# Substitutions in an antibody Fv against Liberibacter uL18

The starting design is an antibody Fv modelled against a mostly helical face of large ribosomal subunit protein uL18 from Liberibacter. However plausible they look, all structures and binding effects here are computed, not measured.

Target: MATKKKVLARRISRIRRHLKSVSRGRLRLSVCRSSKHIYGQIIDDSIGHTLVSASSLNEPLRSSLKTGANIVAATAVGNLLVERAVKVGVKSVYFDRGKHLYCGRIAALADAVRKGGVSF

Starting design: VH: QITLKESGPTLVKPTQTLTLTCTVSGFSLAIYYVNWIRQPPGKALEWLGVIGLEGFTVYNAAFMSRLTITKDNSKNQVVLTMNNMDPVDTATYYCARTLLFSMWQAFDYWGQGTLVTVSS VL: DIQMTQSPSSLSASVGDRVTITCKASQDIRNDLAWYQQKPGKAPKLLIYDASKRFTGVPDRFSGSGYGTDFTFTISSLQPEDIATYFCQQYSNYPSTFGQGTKLEIK

Predicted structure:
Amino acid sequence: MATKKKVLARRISRIRRHLKSVSRGRLRLSVCRSSKHIYGQIIDDSIGHTLVSASSLNEPLRSSLKTGANIVAATAVGNLLVERAVKVGVKSVYFDRGKHLYCGRIAALADAVRKGGVSF
Amino acid sequence: QITLKESGPTLVKPTQTLTLTCTVSGFSLAIYYVNWIRQPPGKALEWLGVIGLEGFTVYNAAFMSRLTITKDNSKNQVVLTMNNMDPVDTATYYCARTLLFSMWQAFDYWGQGTLVTVSS
Amino acid sequence: DIQMTQSPSSLSASVGDRVTITCKASQDIRNDLAWYQQKPGKAPKLLIYDASKRFTGVPDRFSGSGYGTDFTFTISSLQPEDIATYFCQQYSNYPSTFGQGTKLEIK
């Protein structure tokens, strides 16, 4: 019904405003995976720009990994992402796992970033 | 077959600079981390530092002011440079690979080590 | 820096004995702990990582346990070839640090 739809839309809007205000001064760690590859990026939402990224599809990992589909690949992507992040001065992020559960490859990537010195 | 081998001078005079080269085989420096560790005679191992996939380094603060680690992926080489050597720096020096694709892990393969003596 | 304290510093046991070595970390390292075997004049060999996982090719008489600050390494039935120094390593924080070692001898 229209009233339930309006209530849901207002709730979603309030949640988005809260996340944006809590993330002020912090960058966003975005992680996603496909059946063949895993990706991570650190995004500055205030300027709509990716500051750093890493993936199993791109060099140097593409030619060095046997597959992009396992936990080893996810850890490698996370380690490369944090190396690039620290180099440009990233200190803290908030984690955006999107629709993915915090387990398996997603957790492996996030854990590598956290161990590499980026807090979240 | 995975191997690491340290090479360089075995005798260094006080105040001189030590340069050791770790030559690796059977794995890629593009996706594995290499550490330098030393062991003074009869004493515990001391971690010196690690070099990342794109040249980011983390050093033990106790040695940071005189320690440089570099690498050349195409030559399969990781190089340790330590300035201003002192007799207390006499130790067996090892290079070692981090287990899995992580900066934060155990060392699964070690070089044979090279004894460096610092004396007049 | 995280201090790693091993005990005992030396140990003498008979073939077939169960041997236990401990490591204490000066702060919480979760399970970021490895155990190594080092024979005289040789590089260390990795036995156990992540506190309890055996590295490839390591005999099942070697085991590890623990979480947080207190860790135990066990040889379930000592063999003659197990004469060595054993030490732990933490890799939770840089600098990575090592225990001082336990020299194991056979009676």

Numbering runs sequentially along each chain, without an antibody scheme. Binder residues are labelled heavy or light.

In CDR-H2, heavy L53 through F56 make backbone hydrogen bonds to target E83, heavy L53 rests on target L80, and heavy E54 forms a salt bridge with target R84. In CDR-H1, heavy I31 meets target L61 and S64, and heavy Y33 meets target N79. CDR-H3 reaches target L65, V72, K115 and G116, while light D32 pairs with target K115.

Each candidate is built from and compared with the baseline, the best design so far.

## Heavy I31R/L53F

Problem: What is the expected affinity change for heavy I31R/L53F?

Solution: A large decrease. Heavy I31 lies against target L61 and S64, and heavy L53 against target L80, but the candidate cannot be placed reliably. Added charge and bulk may both suit these leucine surfaces poorly.

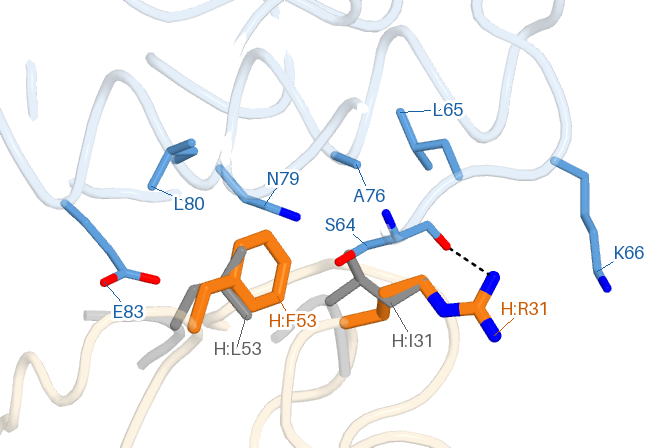
Heavy I31R/L53F near target S64, L65, L80 and E83, with old side chains gray, new ones orange and target residues blue. These views use one predicted model apiece and draw its polar contacts as dashes; the text counts only contacts that most of the models share.

## Heavy I31N/W104Q

Problem: How is predicted binding affected by heavy I31N/W104Q?

Solution: Negatively. In the baseline, heavy W104 covers target K115 and G116 and hydrogen-bonds to that lysine's backbone. The candidate's contacts are uncertain, but two polar amides plausibly pack less well than isoleucine and tryptophan.

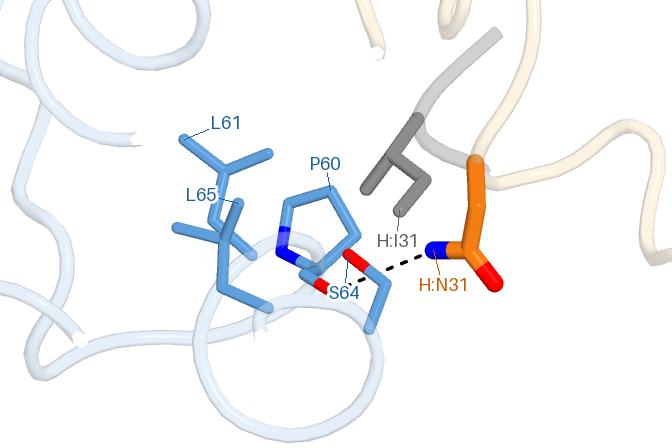
Heavy I31N near target P60, L61, S64 and L65.

## Heavy E54R/F56L

Problem: Is heavy E54R/F56L predicted to gain affinity?

Solution: No, it loses a great deal. Heavy E54 pairs with target R84, and heavy F56 lies on target E83 and V86. No dependable pose emerges. Arginine would turn the salt bridge into repulsion, though losing the aromatic ring may also matter.

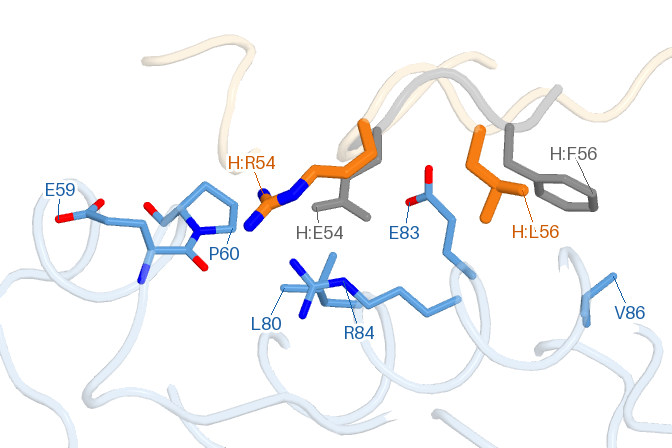
Heavy E54R/F56L laid onto the baseline pose, near target L80, E83, R84 and V86.

## Heavy F101L/W104P

Problem: What affinity change is expected for heavy F101L/W104P?

Solution: An increase, and both substitutions enter the baseline. Heavy 101 moves from target L65 to V72 and gains a backbone hydrogen bond to target N79. Heavy P104 only grazes target K115, giving up the tryptophan's packing and hydrogen bond. A stiffer, better-seated loop could explain the gain, but neither substitution is tested alone.

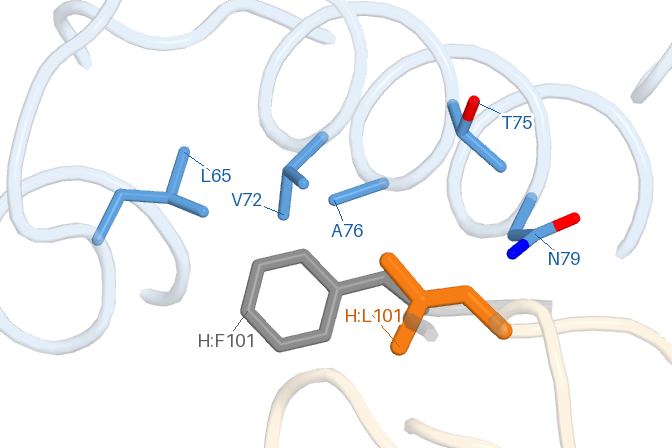
Heavy F101L near target L65, V72, T75 and N79.

## Heavy G52N/L101M

Problem: How does heavy G52N/L101M affect modelled binding?

Solution: Negatively. Heavy N52 packs against and hydrogen-bonds to target E83, which glycine hardly reaches, while heavy M101 trades target V72 and N79 for T75. Heavy Y33 also gains a bond to target E83, but heavy G55 and F56 lose theirs, and heavy E54 comes close to that like charge. The rearrangement may cost more than the new bonds return.

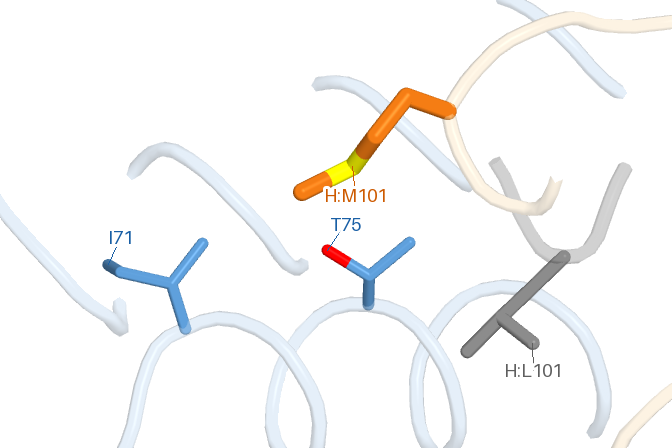
Heavy L101M near target I71 and T75, with the old binder laid onto the new pose.

## Heavy L53K/L101A

Problem: Does heavy L53K/L101A raise predicted affinity?

Solution: No, it reduces it sharply. Heavy L53 covers target N79 and L80, and heavy L101 covers target V72; the candidate finds no convincing placement. Lysine may bury a charge against the target leucine, while alanine offers less packing surface.

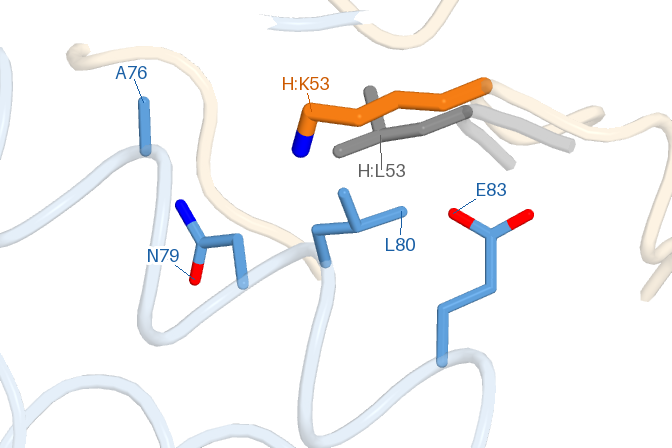
Heavy L53K near target A76, N79, L80 and E83.

## Heavy G52D/E54K

Problem: What is the expected affinity change for heavy G52D/E54K?

Solution: A large decrease. The new contacts are unresolved, but the baseline suggests two repulsions: heavy D52 would sit beside target E83, and heavy K54 would face target R84 in place of a salt bridge.

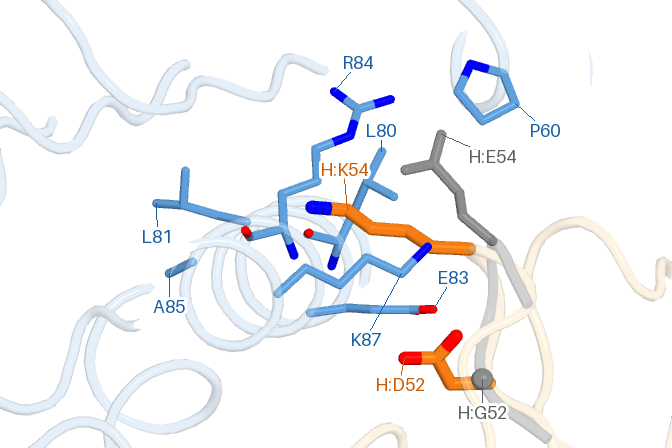
Heavy G52D/E54K laid onto the baseline pose, near target L80, E83 and R84.

## Heavy F56I/L100V

Problem: How is computed binding affected by heavy F56I/L100V?

Solution: It weakens. Heavy 56 leaves target E83 and V86 for K87, and both it and heavy G55 lose backbone hydrogen bonds to target E83. Heavy 100, previously just brushing target T75, gains a backbone bond to target N79, apparently too little to offset the loosened CDR-H2.

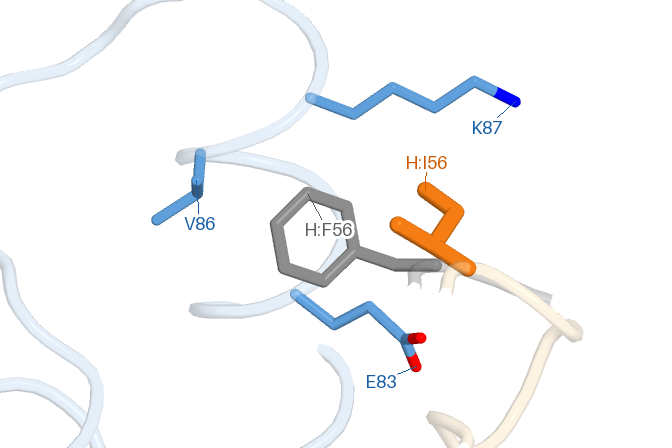
Heavy F56I near target E83, V86 and K87.

## Heavy E54Q/L100N

Problem: Is heavy E54Q/L100N a gain-of-affinity pair?

Solution: No, predicted affinity falls steeply. The candidate has no trustworthy pose. Glutamine keeps the shape of heavy E54 but lacks the charge that attracts target R84. Since heavy L100 only skims target T75, the missing salt bridge is the likelier cause.

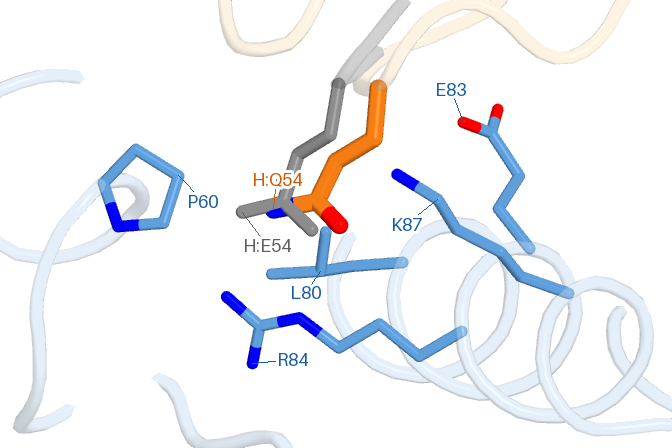
Heavy E54Q near target L80, E83 and R84.

## Heavy Y33N/P104D

Problem: What affinity change is expected for heavy Y33N/P104D?

Solution: A decrease. Heavy D104 turns a glancing contact with target K115 into a salt bridge, and heavy L100 gains a backbone bond to target T75. However, heavy N33 scarcely reaches target N79, where tyrosine packs, and heavy S28 loses its hydrogen bond to target S64. These losses seem to outweigh the new charge pair.

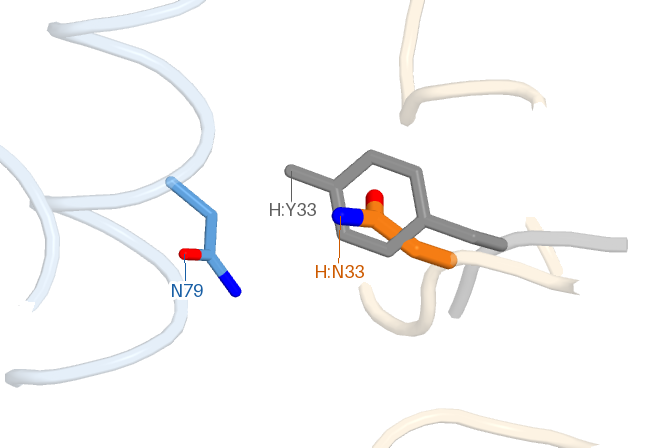
Heavy Y33N beside target N79.

## Heavy L101A/M103P

Problem: How does heavy L101A/M103P affect predicted binding?

Solution: Positively, and both substitutions are carried forward. Heavy P103 settles against target K115, which methionine only brushes, while heavy A101 gives up target V72 and N79 for faint contact with I71 and T75. Heavy L53 gains packing on target E83, although heavy G55 and F56 lose their backbone bonds there.

Proline may hold the loop in a favorable shape. Alanine's presence here also suggests that lysine is the main liability in heavy L53K/L101A.

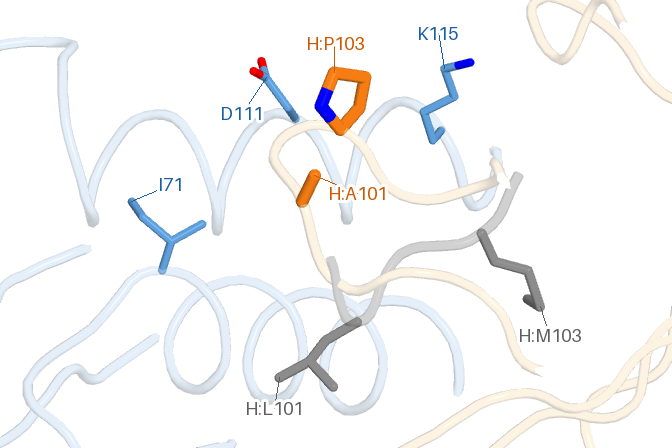
Heavy L101A/M103P near target I71, D111 and K115, with the old binder laid onto the new pose.

## Light Y91N

Problem: Is light Y91N a gain-of-affinity substitution?

Solution: Yes, predicted affinity improves, and the candidate becomes the baseline. Light 91 keeps its backbone hydrogen bond to target K115, and heavy P104 gains one to the same lysine. The benefit may be indirect, with the smaller side chain leaving CDR-H3 room to settle.

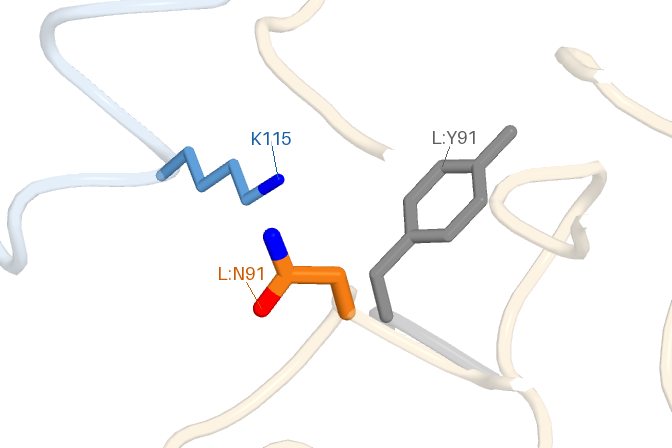
Light Y91N beside target K115.

## Heavy P104F

Problem: What is the expected affinity change for heavy P104F?

Solution: None to speak of, so proline stays. Heavy P104 fits against target T75, A112 and K115, whereas phenylalanine merely grazes target D111. Heavy S102 loses its hold on target A108 and D111. In possible compensation, heavy P103 picks up target A112, and the backbone bond to target T75 passes from heavy A101 to L100.

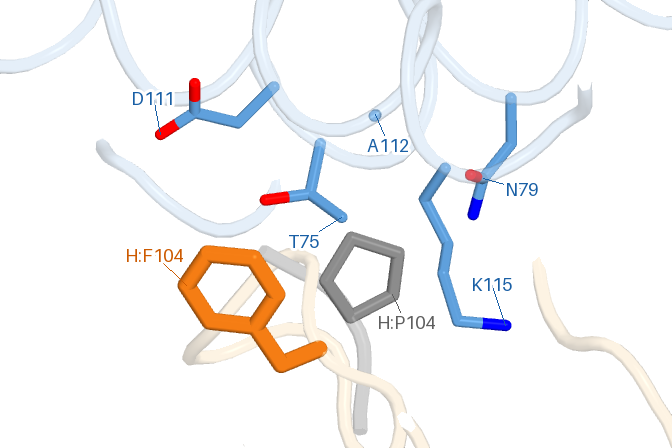
Heavy P104F near target T75, D111, A112 and K115.

## Heavy P104L

Problem: How is modelled binding affected by heavy P104L?

Solution: It isn't, really, and the baseline stands. Leucine retains only a light touch on target K115, and neighboring contacts shift as they do with phenylalanine. The loop appears able to accommodate either hydrophobic replacement by redistributing its contacts.

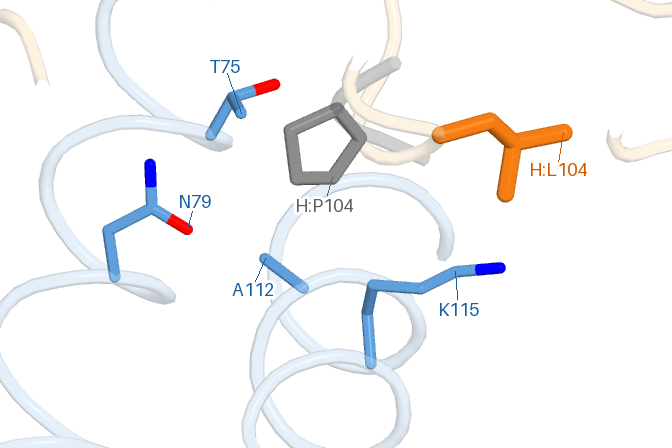
Heavy P104L near target T75, N79, A112 and K115.

## Heavy Y33W/G52E

Problem: Does heavy Y33W/G52E improve predicted affinity?

Solution: No, it greatly reduces it. In this baseline, heavy Y33 lies against target N79 and E83 and hydrogen-bonds to the latter, with heavy G52 close by. The candidate's position is uncertain, but tryptophan removes the hydroxyl, and glutamate probably crowds and repels target E83.

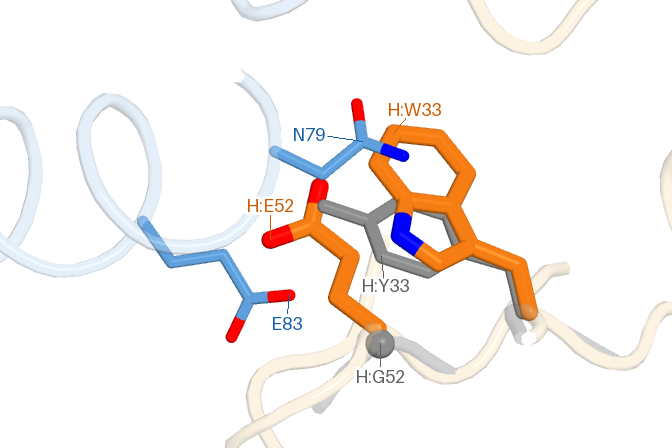
Heavy Y33W/G52E laid onto the baseline pose, near target N79 and E83.

## Heavy F56Y

Problem: What affinity change is expected for heavy F56Y?

Solution: Essentially none, so phenylalanine stays. The ring still rests on target E83, and tyrosine adds a hydrogen bond to the backbone of target G116. That bond may only repay the cost of taking the hydroxyl out of water.

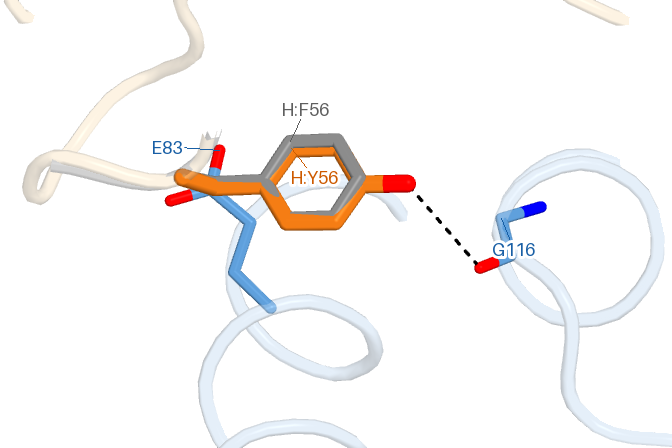
Heavy F56Y near target E83 and G116.

## Heavy L100N/light S92W

Problem: How is predicted binding affected by heavy L100N/light S92W?

Solution: Hardly at all, and neither substitution is kept. Heavy N100 contacts target V72 and T75 as leucine does, light 92 remains at the fringe of target K115, and heavy L53 adds contact with target N79. Tolerance of asparagine here points to glutamine as the trouble in heavy E54Q/L100N, although the baselines differ.

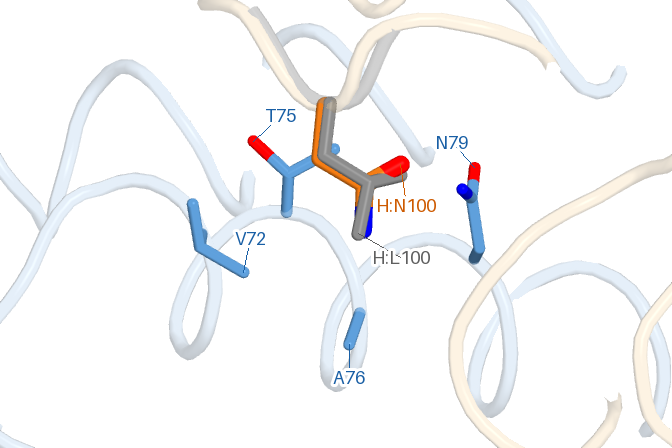
Heavy L100N near target V72, T75, A76 and N79.

## The design with heavy F101A/M103P/W104P and light Y91N

This combination is the best overall. It is predicted to bind far better than the starting design, and its interface is modelled with confidence.

Final design: VH: QITLKESGPTLVKPTQTLTLTCTVSGFSLAIYYVNWIRQPPGKALEWLGVIGLEGFTVYNAAFMSRLTITKDNSKNQVVLTMNNMDPVDTATYYCARTLLASPPQAFDYWGQGTLVTVSS VL: DIQMTQSPSSLSASVGDRVTITCKASQDIRNDLAWYQQKPGKAPKLLIYDASKRFTGVPDRFSGSGYGTDFTFTISSLQPEDIATYFCQQNSNYPSTFGQGTKLEIK

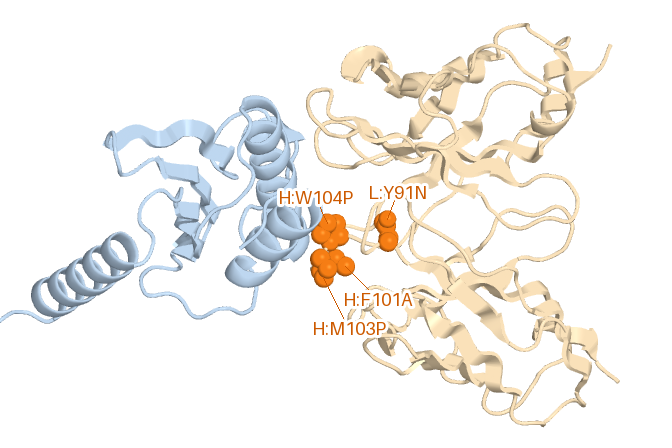
The whole complex, with the target pale blue, the binder pale orange and side chains that differ from the start as orange spheres.

## What this target wants from a binder

Around target N79, L80, E83 and R84, the predictions favor keeping the starting chemistry: tyrosine at heavy 33 for packing and hydrogen bonding, glycine at heavy 52, leucine at heavy 53, a negative charge at heavy 54 and an aromatic ring at heavy 56. They also favor hydrophobic heavy I31 beside target S64 and L65. Most of this evidence comes from paired substitutions, so the individual preferences are inferred.

Toward target T75, D111, A112 and K115, the predictions favor compact CDR-H3 side chains: alanine at heavy 101, serine at 102 and prolines at 103 and 104. Heavy 104 also accepts leucine or phenylalanine, and heavy 100 appears to accept asparagine. Light D32 supplies the charge partner for target K115, and asparagine is preferred to tyrosine at light 91.

The predictions disfavor positive charge at heavy 31, 53 or 54, acids at heavy 52, and loss of the salt bridge to target R84. They also caution against adding a hydrogen bond or salt bridge at the expense of the existing fit.